The target was thioredoxin-dependent peroxiredoxin from Streptomyces ipomoeae.

Target sequence: MSERLQPGDVAPAFTLPDADGNEVSLSDHKGRKVIVYFYPAALTPGCTKQACDFTDNLDLLAGAGYDVIGISPDTPEKLAKFREKESLKVTLLGDPDKQVLDAYGAFGEKKNYGKTYMGVIRSTIVVDEEGKVERALYNVRATGHVAKIIKDLGI

Starting minibinder sequence: EEYLEGKISLEEVKKIEKEILDYYKELEENATEEGKKITDDLMAKRLFLVLHRFIKKNVKKMSDEALDYAMNQSEDYYTMMKYLLQ

A model of the two together, with the target as the first chain:
């Protein structure tokens, strides 16, 4: 299990399919900051709220120099349904093998009601223009998180 | 203020969750180890569905705290349902 990222780390590279099946790489975003967020499952209420909040704020974030990428273990087909149903504009990438989730420390042990299982840890990693981690936030909330990150970034 | 206080509280959501958890905890008391895994899976499915539908019906009437809790718990039960028996 990969360790959690820290500010100053080189952000793990990725190339993952989006909702249309087109490959998107972290390196495609060099020269801009990137908010890379990890969420458990498309079409669930919390993940929908978070994706809608990012969509609603994409123009604000772009004007401040930030691209936004959401990553989950969903297939591109499920991401396409998610995008269409909720009119999402945020870039959504699928990591069904969980290798990128693991590399970012966003897939790990969860405990609930005395049971232990592996799952996605809702996380937000801010990557600077050069591919270095600027912020690493783990166990974030779905509700209110986008507003909080915008405030914390000084936007 | 009184007419503005129609919001569903965190404690209301916790009560719904607890009723279902208590029901399945009772069923588990008489189960084999194999039966406990099946009961846990059924519990996770039930809790996910109940919380998911509750959010869908009531999102505009829920306090921010209640909504956040319900969403997080719904996701945890979805995750448990998906991975517990793997």
């Amino acid at each position: 299990m990969s360790e959690r990222l820290q500010p100053g780390d080189v952000a793990p590279a990725f190339t993952l399919p989006d909702a249309d099946g087109n490959e998107v790489s972290l390196s495609d975003h060099k020269g801009r900051k990137v908010i890379v967020y990890f969420y458990p499952a498309a079409l669930t209420p919390g993940c929908t709220k978070q994706a809608c909040d990012f969509t609603d704020n994409l123009d604000l974030l772009a004007g401040a120099g930030y691209d936004v990428i959401g990553i989950s273990p969903d297939t591109p087909e499920k991401l396409a349904k998610f995008r269409e149903k909720e009119s999402l504009k945020v870039t959504l990438l699928g990591d069904p093998d969980k290798q990128v989730l693991d590399a970012y420390g966003a897939f790990g042990e969860k405990k609930n009601y005395g049971k232990t299982y592996m799952g996605v840890i809702r996380s937000t990693i801010v990557v600077d223009e050069e591919g270095k981690v600027e912020r690493a936030l783990y166990n974030v909330r779905a509700t209110g998180h986008v507003a909080k990150i915008i405030k914390d970034l000084g936007i | 203020e009184e007419y503005l206080e129609g919001k569903i509280s965190l404690e209301e959501v916790k009560k719904i969750e607890k009723e279902i958890l208590d029901y399945y905890k009772e069923l588990e008391e008489n189960a084999t180890e194999e039966g406990k895994k099946i009961t846990d899976d059924l519990m996770a499915k039930r809790l996910f569905l109940v919380l998911h539908r509750f959010i869908k019906k009531n999102v505009k009437k829920m306090s921010d705290e209640a909504l956040d809790y319900a969403m997080n718990q719904s996701e945890d039960y979805y995750t448990m349902m998906k991975y517990l028996l793997q």

All structures and binding effects described here were predicted by computation, not measured.

## Variant 1: positions 71 and 75

The starting design, the first reference, was mutated from M to S at position 71 and E to I at position 75. M71 had packed against target P45 and G46, while E75 had hydrogen-bonded to the target backbone at G46 and C47 and paired with target R122. The mutations seemed inconsequential for predicted binding, and the reference was kept. S71 hydrogen-bonded to the G46 backbone, and I75 packed against target P40 and T44. These contacts, with new hydrogen bonds from binder D68, N72 and D76, may have offset the losses.

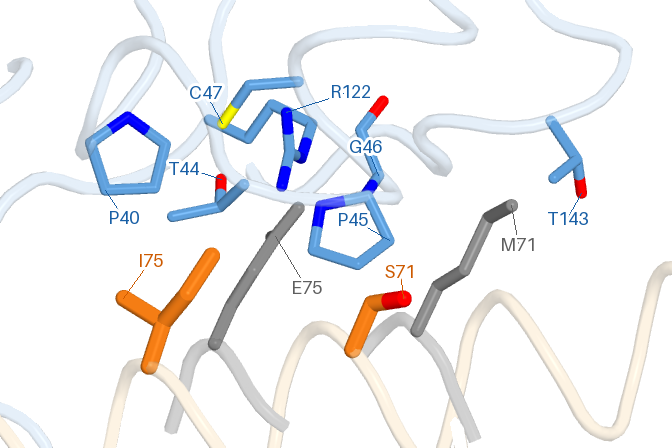
M to S at position 71 and E to I at position 75 near target T44 to C47, with old side chains gray, new ones orange and target residues blue. Throughout, dashed lines are the polar contacts of just the one model drawn; the text goes by what most predictions agree on, which may be fewer bonds.

## Variant 2: positions 74 and 75

The mutations were S to A at position 74, which had no stable target contact, and E to D at position 75, which bound target G46, C47 and R122. Versus the reference, this variant was predicted to be much the stronger binder, and it became the reference. A74 packed against target P45. D75 retained the glutamate's interactions, packed against G46 and added a hydrogen bond to target T44. The shorter acid probably fitted this polar site more closely while alanine suited the nonpolar proline, but their contributions were not separated.

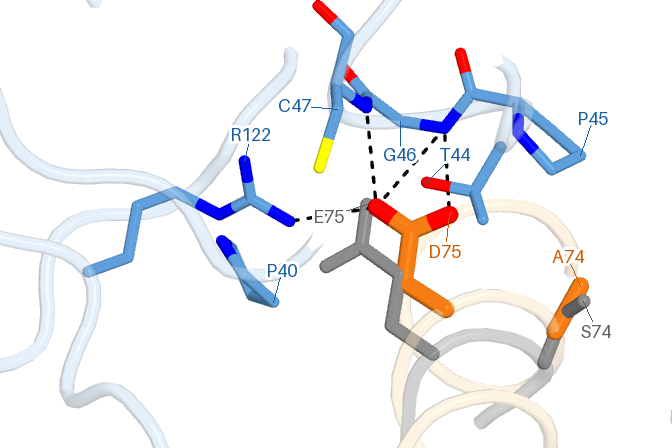
S to A at position 74 and E to D at position 75, with target T44 to C47 and R122.

## Variant 3: position 79

T to V at position 79 replaced a residue that only grazed target P40 and Y117. Set against the reference, the variant was an equivalent binder in the model and was not retained. V79 packed against both residues, while binder Y83 exchanged target K98 for Y117. Swapping a hydroxyl for a methyl apparently redistributed packing without net benefit.

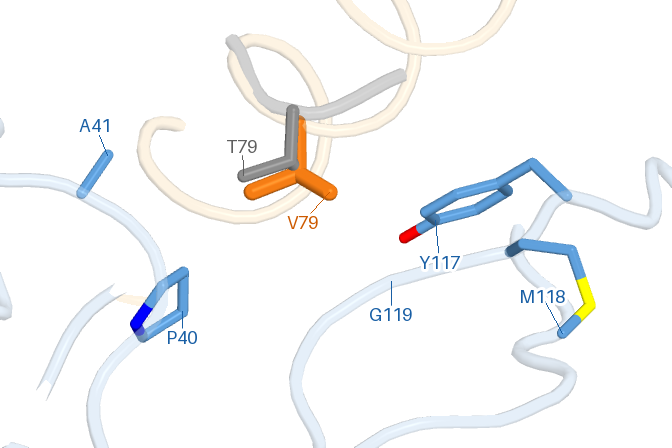
T to V at position 79, with target P40 and Y117.

## Variant 4: position 21

L to F at position 21 enlarged a first-helix residue that rested on target Y113. Computationally, this binder bound comparably to the reference, which remained in place. F21 also packed against Y113, but binder E17 lost its hydrogen bond to that tyrosine, while binder D68 and N72 gained bonds elsewhere. The aromatic ring appeared to offer no advantage over leucine.

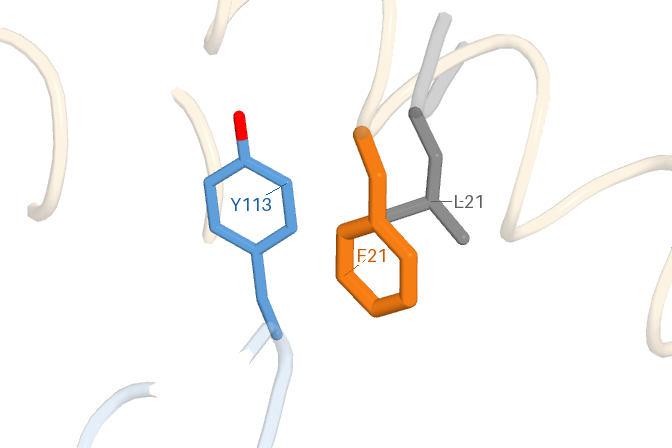
L to F at position 21, with target Y113.

## Variant 5: positions 73 and 77

This variant carried Q to K at position 73 and Y to F at position 77. Q73 had lightly touched target N112 and Y113, and Y77 had packed against both. The pair appeared favorable to predicted binding and was carried forward. Both new residues only brushed N112, so their own contacts did not explain the gain. It may have come from packing added elsewhere, by binder F48, T79 and Y83 against target T44, K110 and F107, respectively, despite the loss of the salt bridge from binder D76 to K110.

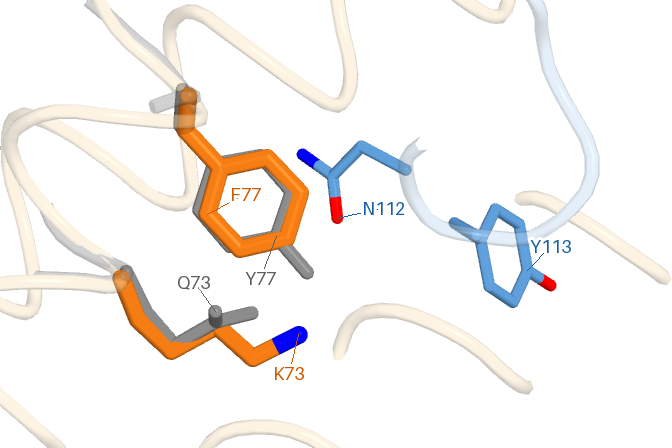
Q to K at position 73 and Y to F at position 77, with target N112 and Y113.

## Variant 6: positions 28 and 76

The mutations were E to R at position 28 and D to A at position 76. E28 had made marginal contact with target K115, and D76 with target N112 and Y117. The model rated this variant the weaker binder versus the reference, and it was dropped. R28 placed a positive charge near K115, A76 remained peripheral, and binder N72 lost its hydrogen bond to the target A142 backbone. Charge repulsion, removal of the aspartate, or both could have been responsible.

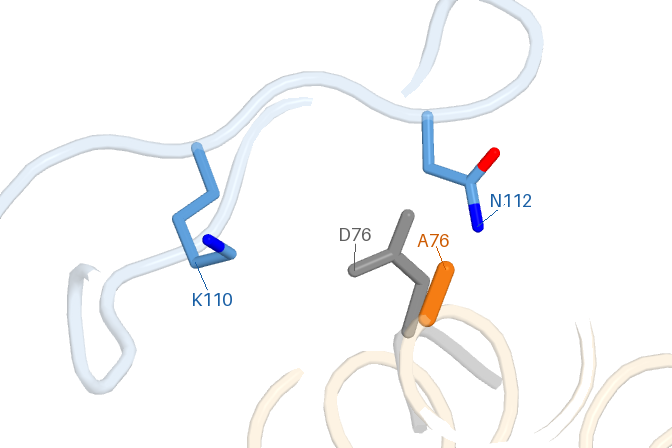
D to A at position 76, with target K110 and N112.

## Variant 7: positions 72 and 74

N to M at position 72 was combined with A to D at position 74. N72 had bonded to the target A142 backbone, and A74 had packed against target P45. Set against the reference, the variant was predicted to be a far weaker binder and was discarded. The complex could not be modelled with confidence, leaving the new contacts unknown. One plausible cause was the burial of a charge against proline, next to the already acidic binder D75, although methionine could also have contributed.

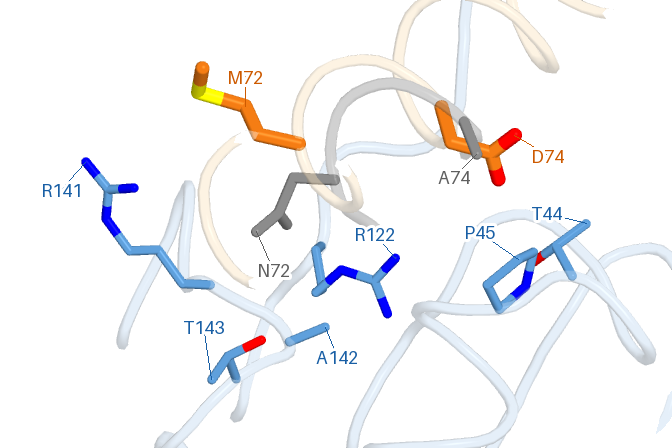
N to M at position 72 and A to D at position 74, with target P45 and A142.

## Variant 8: position 84

L to K at position 84 altered a loop residue packed against target Y117. Computationally, the lysine variant bound unfavorably compared with the reference and was not kept. K84 made little contact with Y117, and binder N72 and T79 lost their contacts with target A142 and K110. A charged side chain probably covered the aromatic surface less well than leucine.

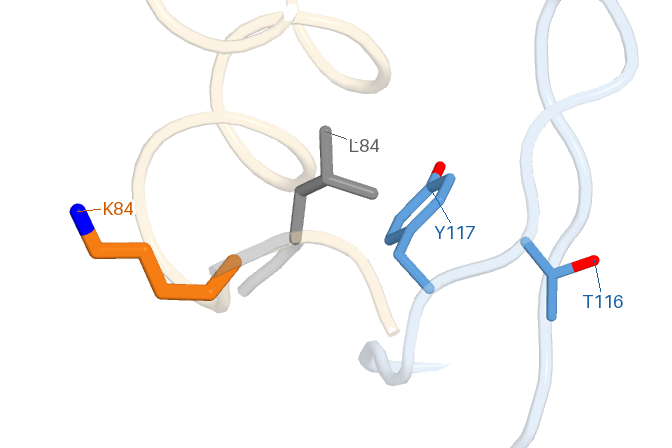
L to K at position 84, with target T116 and Y117.

## Variant 9: positions 21 and 80

The mutations were L to A at position 21 and M to K at position 80. L21 had packed against target Y113, and M80 against target K115 and Y117. Together they seemed highly unfavorable to predicted binding, and the reference stood. The binder adopted a different pose, in which neither new residue held a stable contact. Lost nonpolar packing, perhaps compounded by a lysine facing K115, was a likely cause, but neither mutation was tested alone.

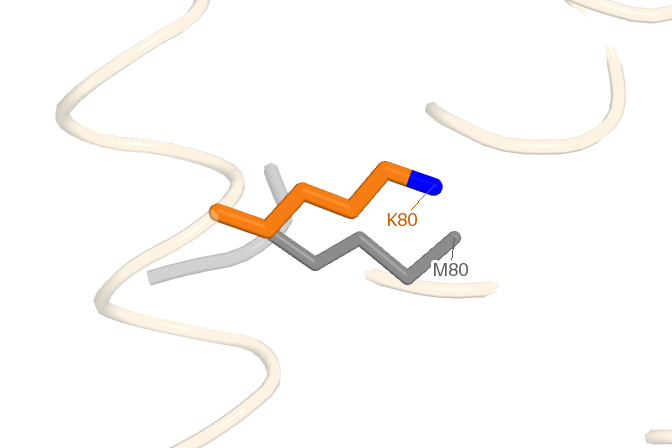
M to K at position 80, with the old binder overlaid on the new pose and no target residue near enough to draw.

## Variant 10: position 21

L to V at position 21 shortened the side chain resting on target Y113. Versus the reference, this variant was computed to be the stronger binder, and it became the reference. V21 still packed against Y113, and binder L84 gained packing against target K115. A compact nonpolar residue may have let this part of the target settle more closely against the binder.

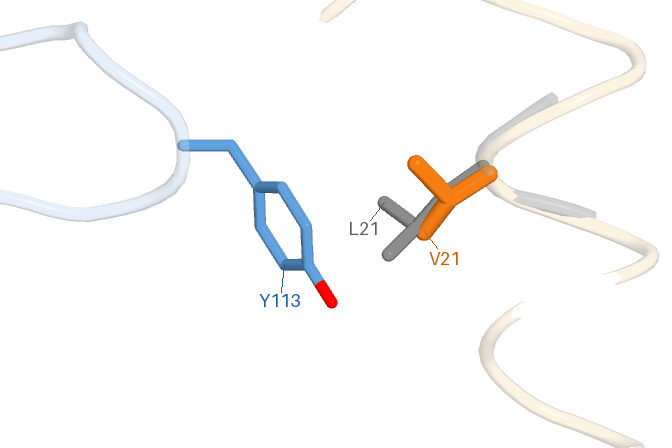
L to V at position 21, with target Y113.

## Variant 11: positions 69 and 71

Y to H at position 69 was paired with M to Q at position 71. Y69 had no persistent target contact, whereas M71 had packed against target P45, K49 and T143. Set against the reference, the variant was a much weaker binder in the model and was dropped. H69 only grazed target R141. Q71 kept P45 and hydrogen-bonded to T143 but lost K49, and binder F48, Y83 and L84 also lost packing. The amide may have been a poor substitute for methionine's nonpolar surface, though histidine's role was unresolved.

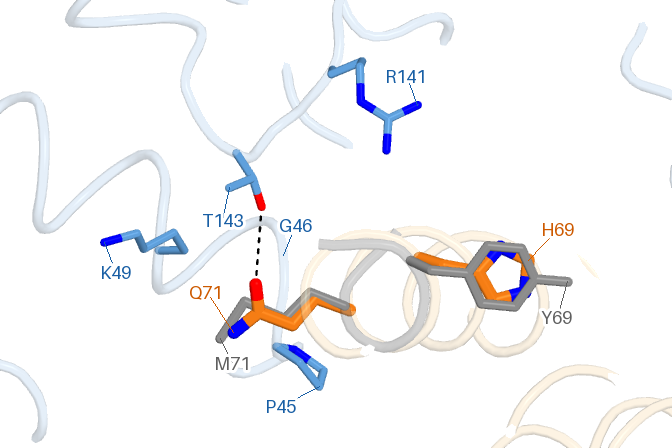
Y to H at position 69 and M to Q at position 71, with target P45, K49, R141 and T143.

## Variant 12: positions 21 and 53

The mutations were V to F at position 21, which contacted target Y113, and R to K at position 53, which had no stable target contact. Computationally, this binder bound less well than the reference and was not retained. F21 packed against Y113 and K53 remained uninvolved, but binder L84 lost target K115. Since phenylalanine had only matched leucine in variant 4, the ring probably forfeited valine's advantage.

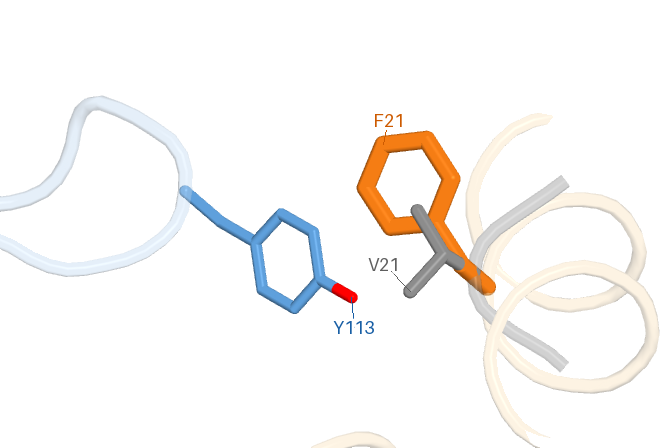
V to F at position 21, with target Y113.

## Variant 13: positions 71 and 84

This variant combined M to Q at position 71 with L to F at position 84. M71 had lain against target P45, K49 and T143, and L84 against target K115. The combination appeared strongly unfavorable to predicted binding and was discarded. Q71 behaved as in variant 11 and F84 kept K115, but binder T79 and Y83 lost target K110 and F107. Glutamine was the shared suspect, although the bulkier F84 could also have disturbed its neighbors.

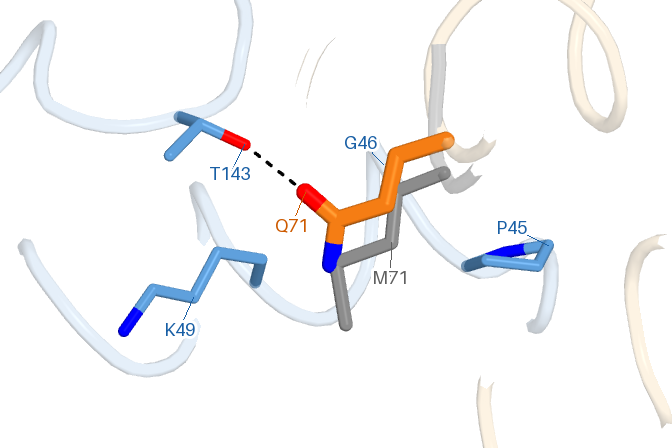
M to Q at position 71, with target P45, K49 and T143.

## Variant 14: positions 19 and 72

The mutations were E to S at position 19, which lacked a stable target contact, and N to Q at position 72, which bonded to the target A142 backbone. The variant was predicted to bind about as well as the reference, which was kept. S19 made no lasting contact, and Q72 only skimmed target R141 and A142. The lost hydrogen bond therefore seemed dispensable.

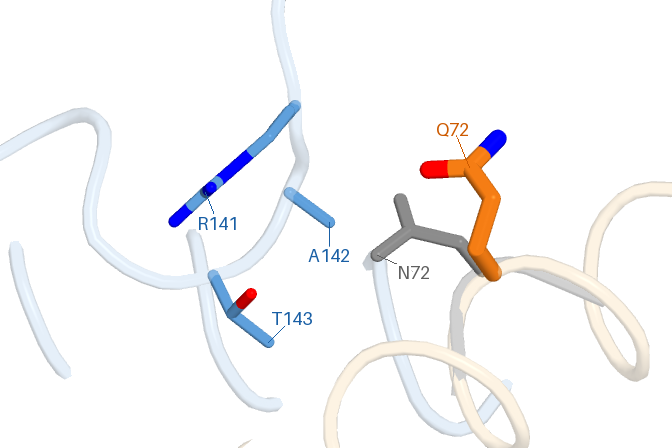
N to Q at position 72, with target R141, A142 and T143.

## Variant 15: position 76

D to N at position 76 neutralized a residue in slight contact with target N112 and Y117. Set against the reference, the variant was computed to be a far weaker binder and was dropped. The pose changed, and N76 had no stable target contact. The aspartate's sparse contacts did not explain so large an effect. Its charge may have helped orient the binder near target K110, which would also fit variant 6.

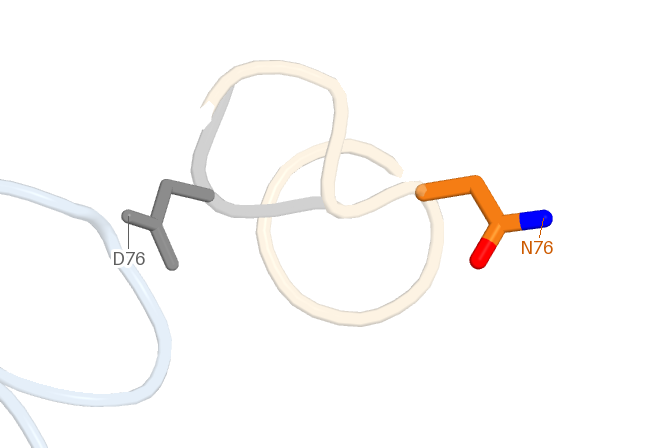
D to N at position 76, with the old binder overlaid on the new pose and no target residue near enough to draw.

## Variant 16: positions 71 and 72

M to Q at position 71 was combined with N to Q at position 72. M71 had packed against target P45, K49 and T143, and N72 had bonded to target A142. Computationally, this binder bound unfavorably compared with the reference and was not kept. Q71 again traded packing for a hydrogen bond to T143, Q72 made only glancing contacts, and binder M43 lost target Y113. Because Q72 was tolerated in variant 14, Q71 was the likelier cause.

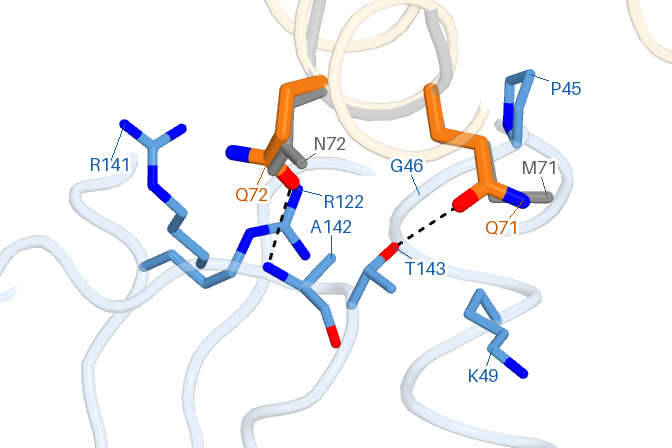
M to Q at position 71 and N to Q at position 72, with target P45, K49, A142 and T143.

## Variant 17: position 36

K to Y at position 36 replaced a second-helix residue that lay just within reach of target K115. The mutation seemed unfavorable to predicted binding, and the reference was kept. Y36 formed no stable target contact, and the contacts offered no clear explanation for the decline.

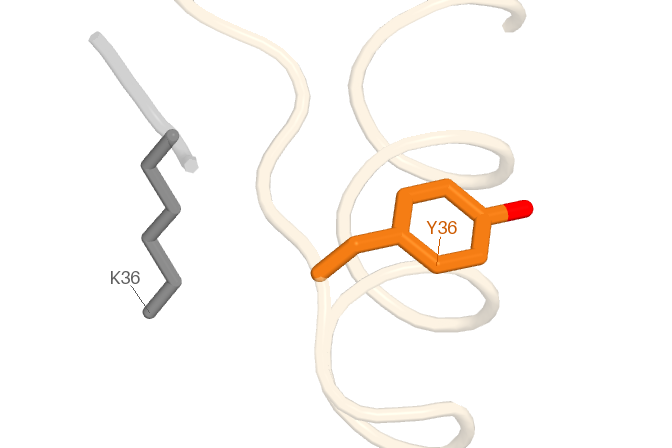
K to Y at position 36, with the old binder overlaid on the new pose and no target residue near enough to draw.

## Final design and target preferences

Variant 10 was the best design overall, with a confidently modelled interface and much stronger predicted binding than the start. It carried L to V at position 21, Q to K at position 73, S to A at position 74, E to D at position 75 and Y to F at position 77.

Final sequence: EEYLEGKISLEEVKKIEKEIVDYYKELEENATEEGKKITDDLMAKRLFLVLHRFIKKNVKKMSDEALDYAMNKADDFYTMMKYLLQ

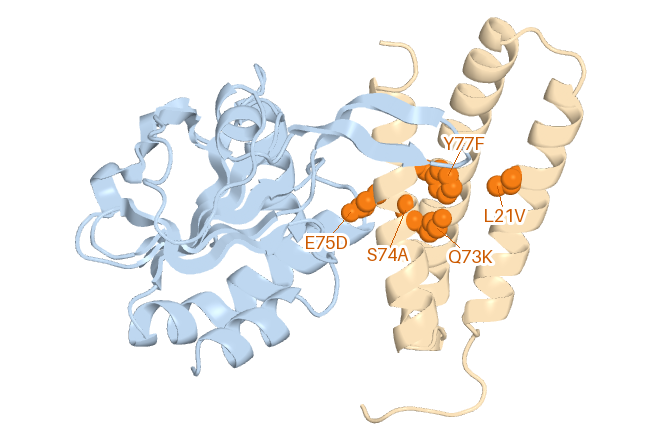
The final complex, with the target pale blue, the binder pale orange and side chains that differ from the start as orange spheres.

The predictions favored an interface carried mainly by the binder's third helix. Around target T44 to C47, they preferred a short acid at position 75, bonding to T44, the G46 and C47 backbone and R122, together with alanine at 74 and methionine at 71 against P45. Binder F48, H52, I55 and Y78 added packing around this site, and binder D68 paired with target R141.

Along target F107 to G119, the favored binder side chains were largely nonpolar or aromatic: a compact valine at 21 and phenylalanine at 77 against Y113, and M80, Y83 and L84 across the neighboring strand residues. Acids complemented the nearby lysines, with binder D40 pairing with target K115 and the charge of binder D76 appearing important despite few contacts.

The predictions argued against neutralizing position 76, or placing lysine at 84 or tyrosine at 36. With less certainty, because each came with another mutation, they also disfavored glutamine at 71, aspartate at 74, arginine at 28, lysine at 80, and alanine or phenylalanine in place of valine at 21.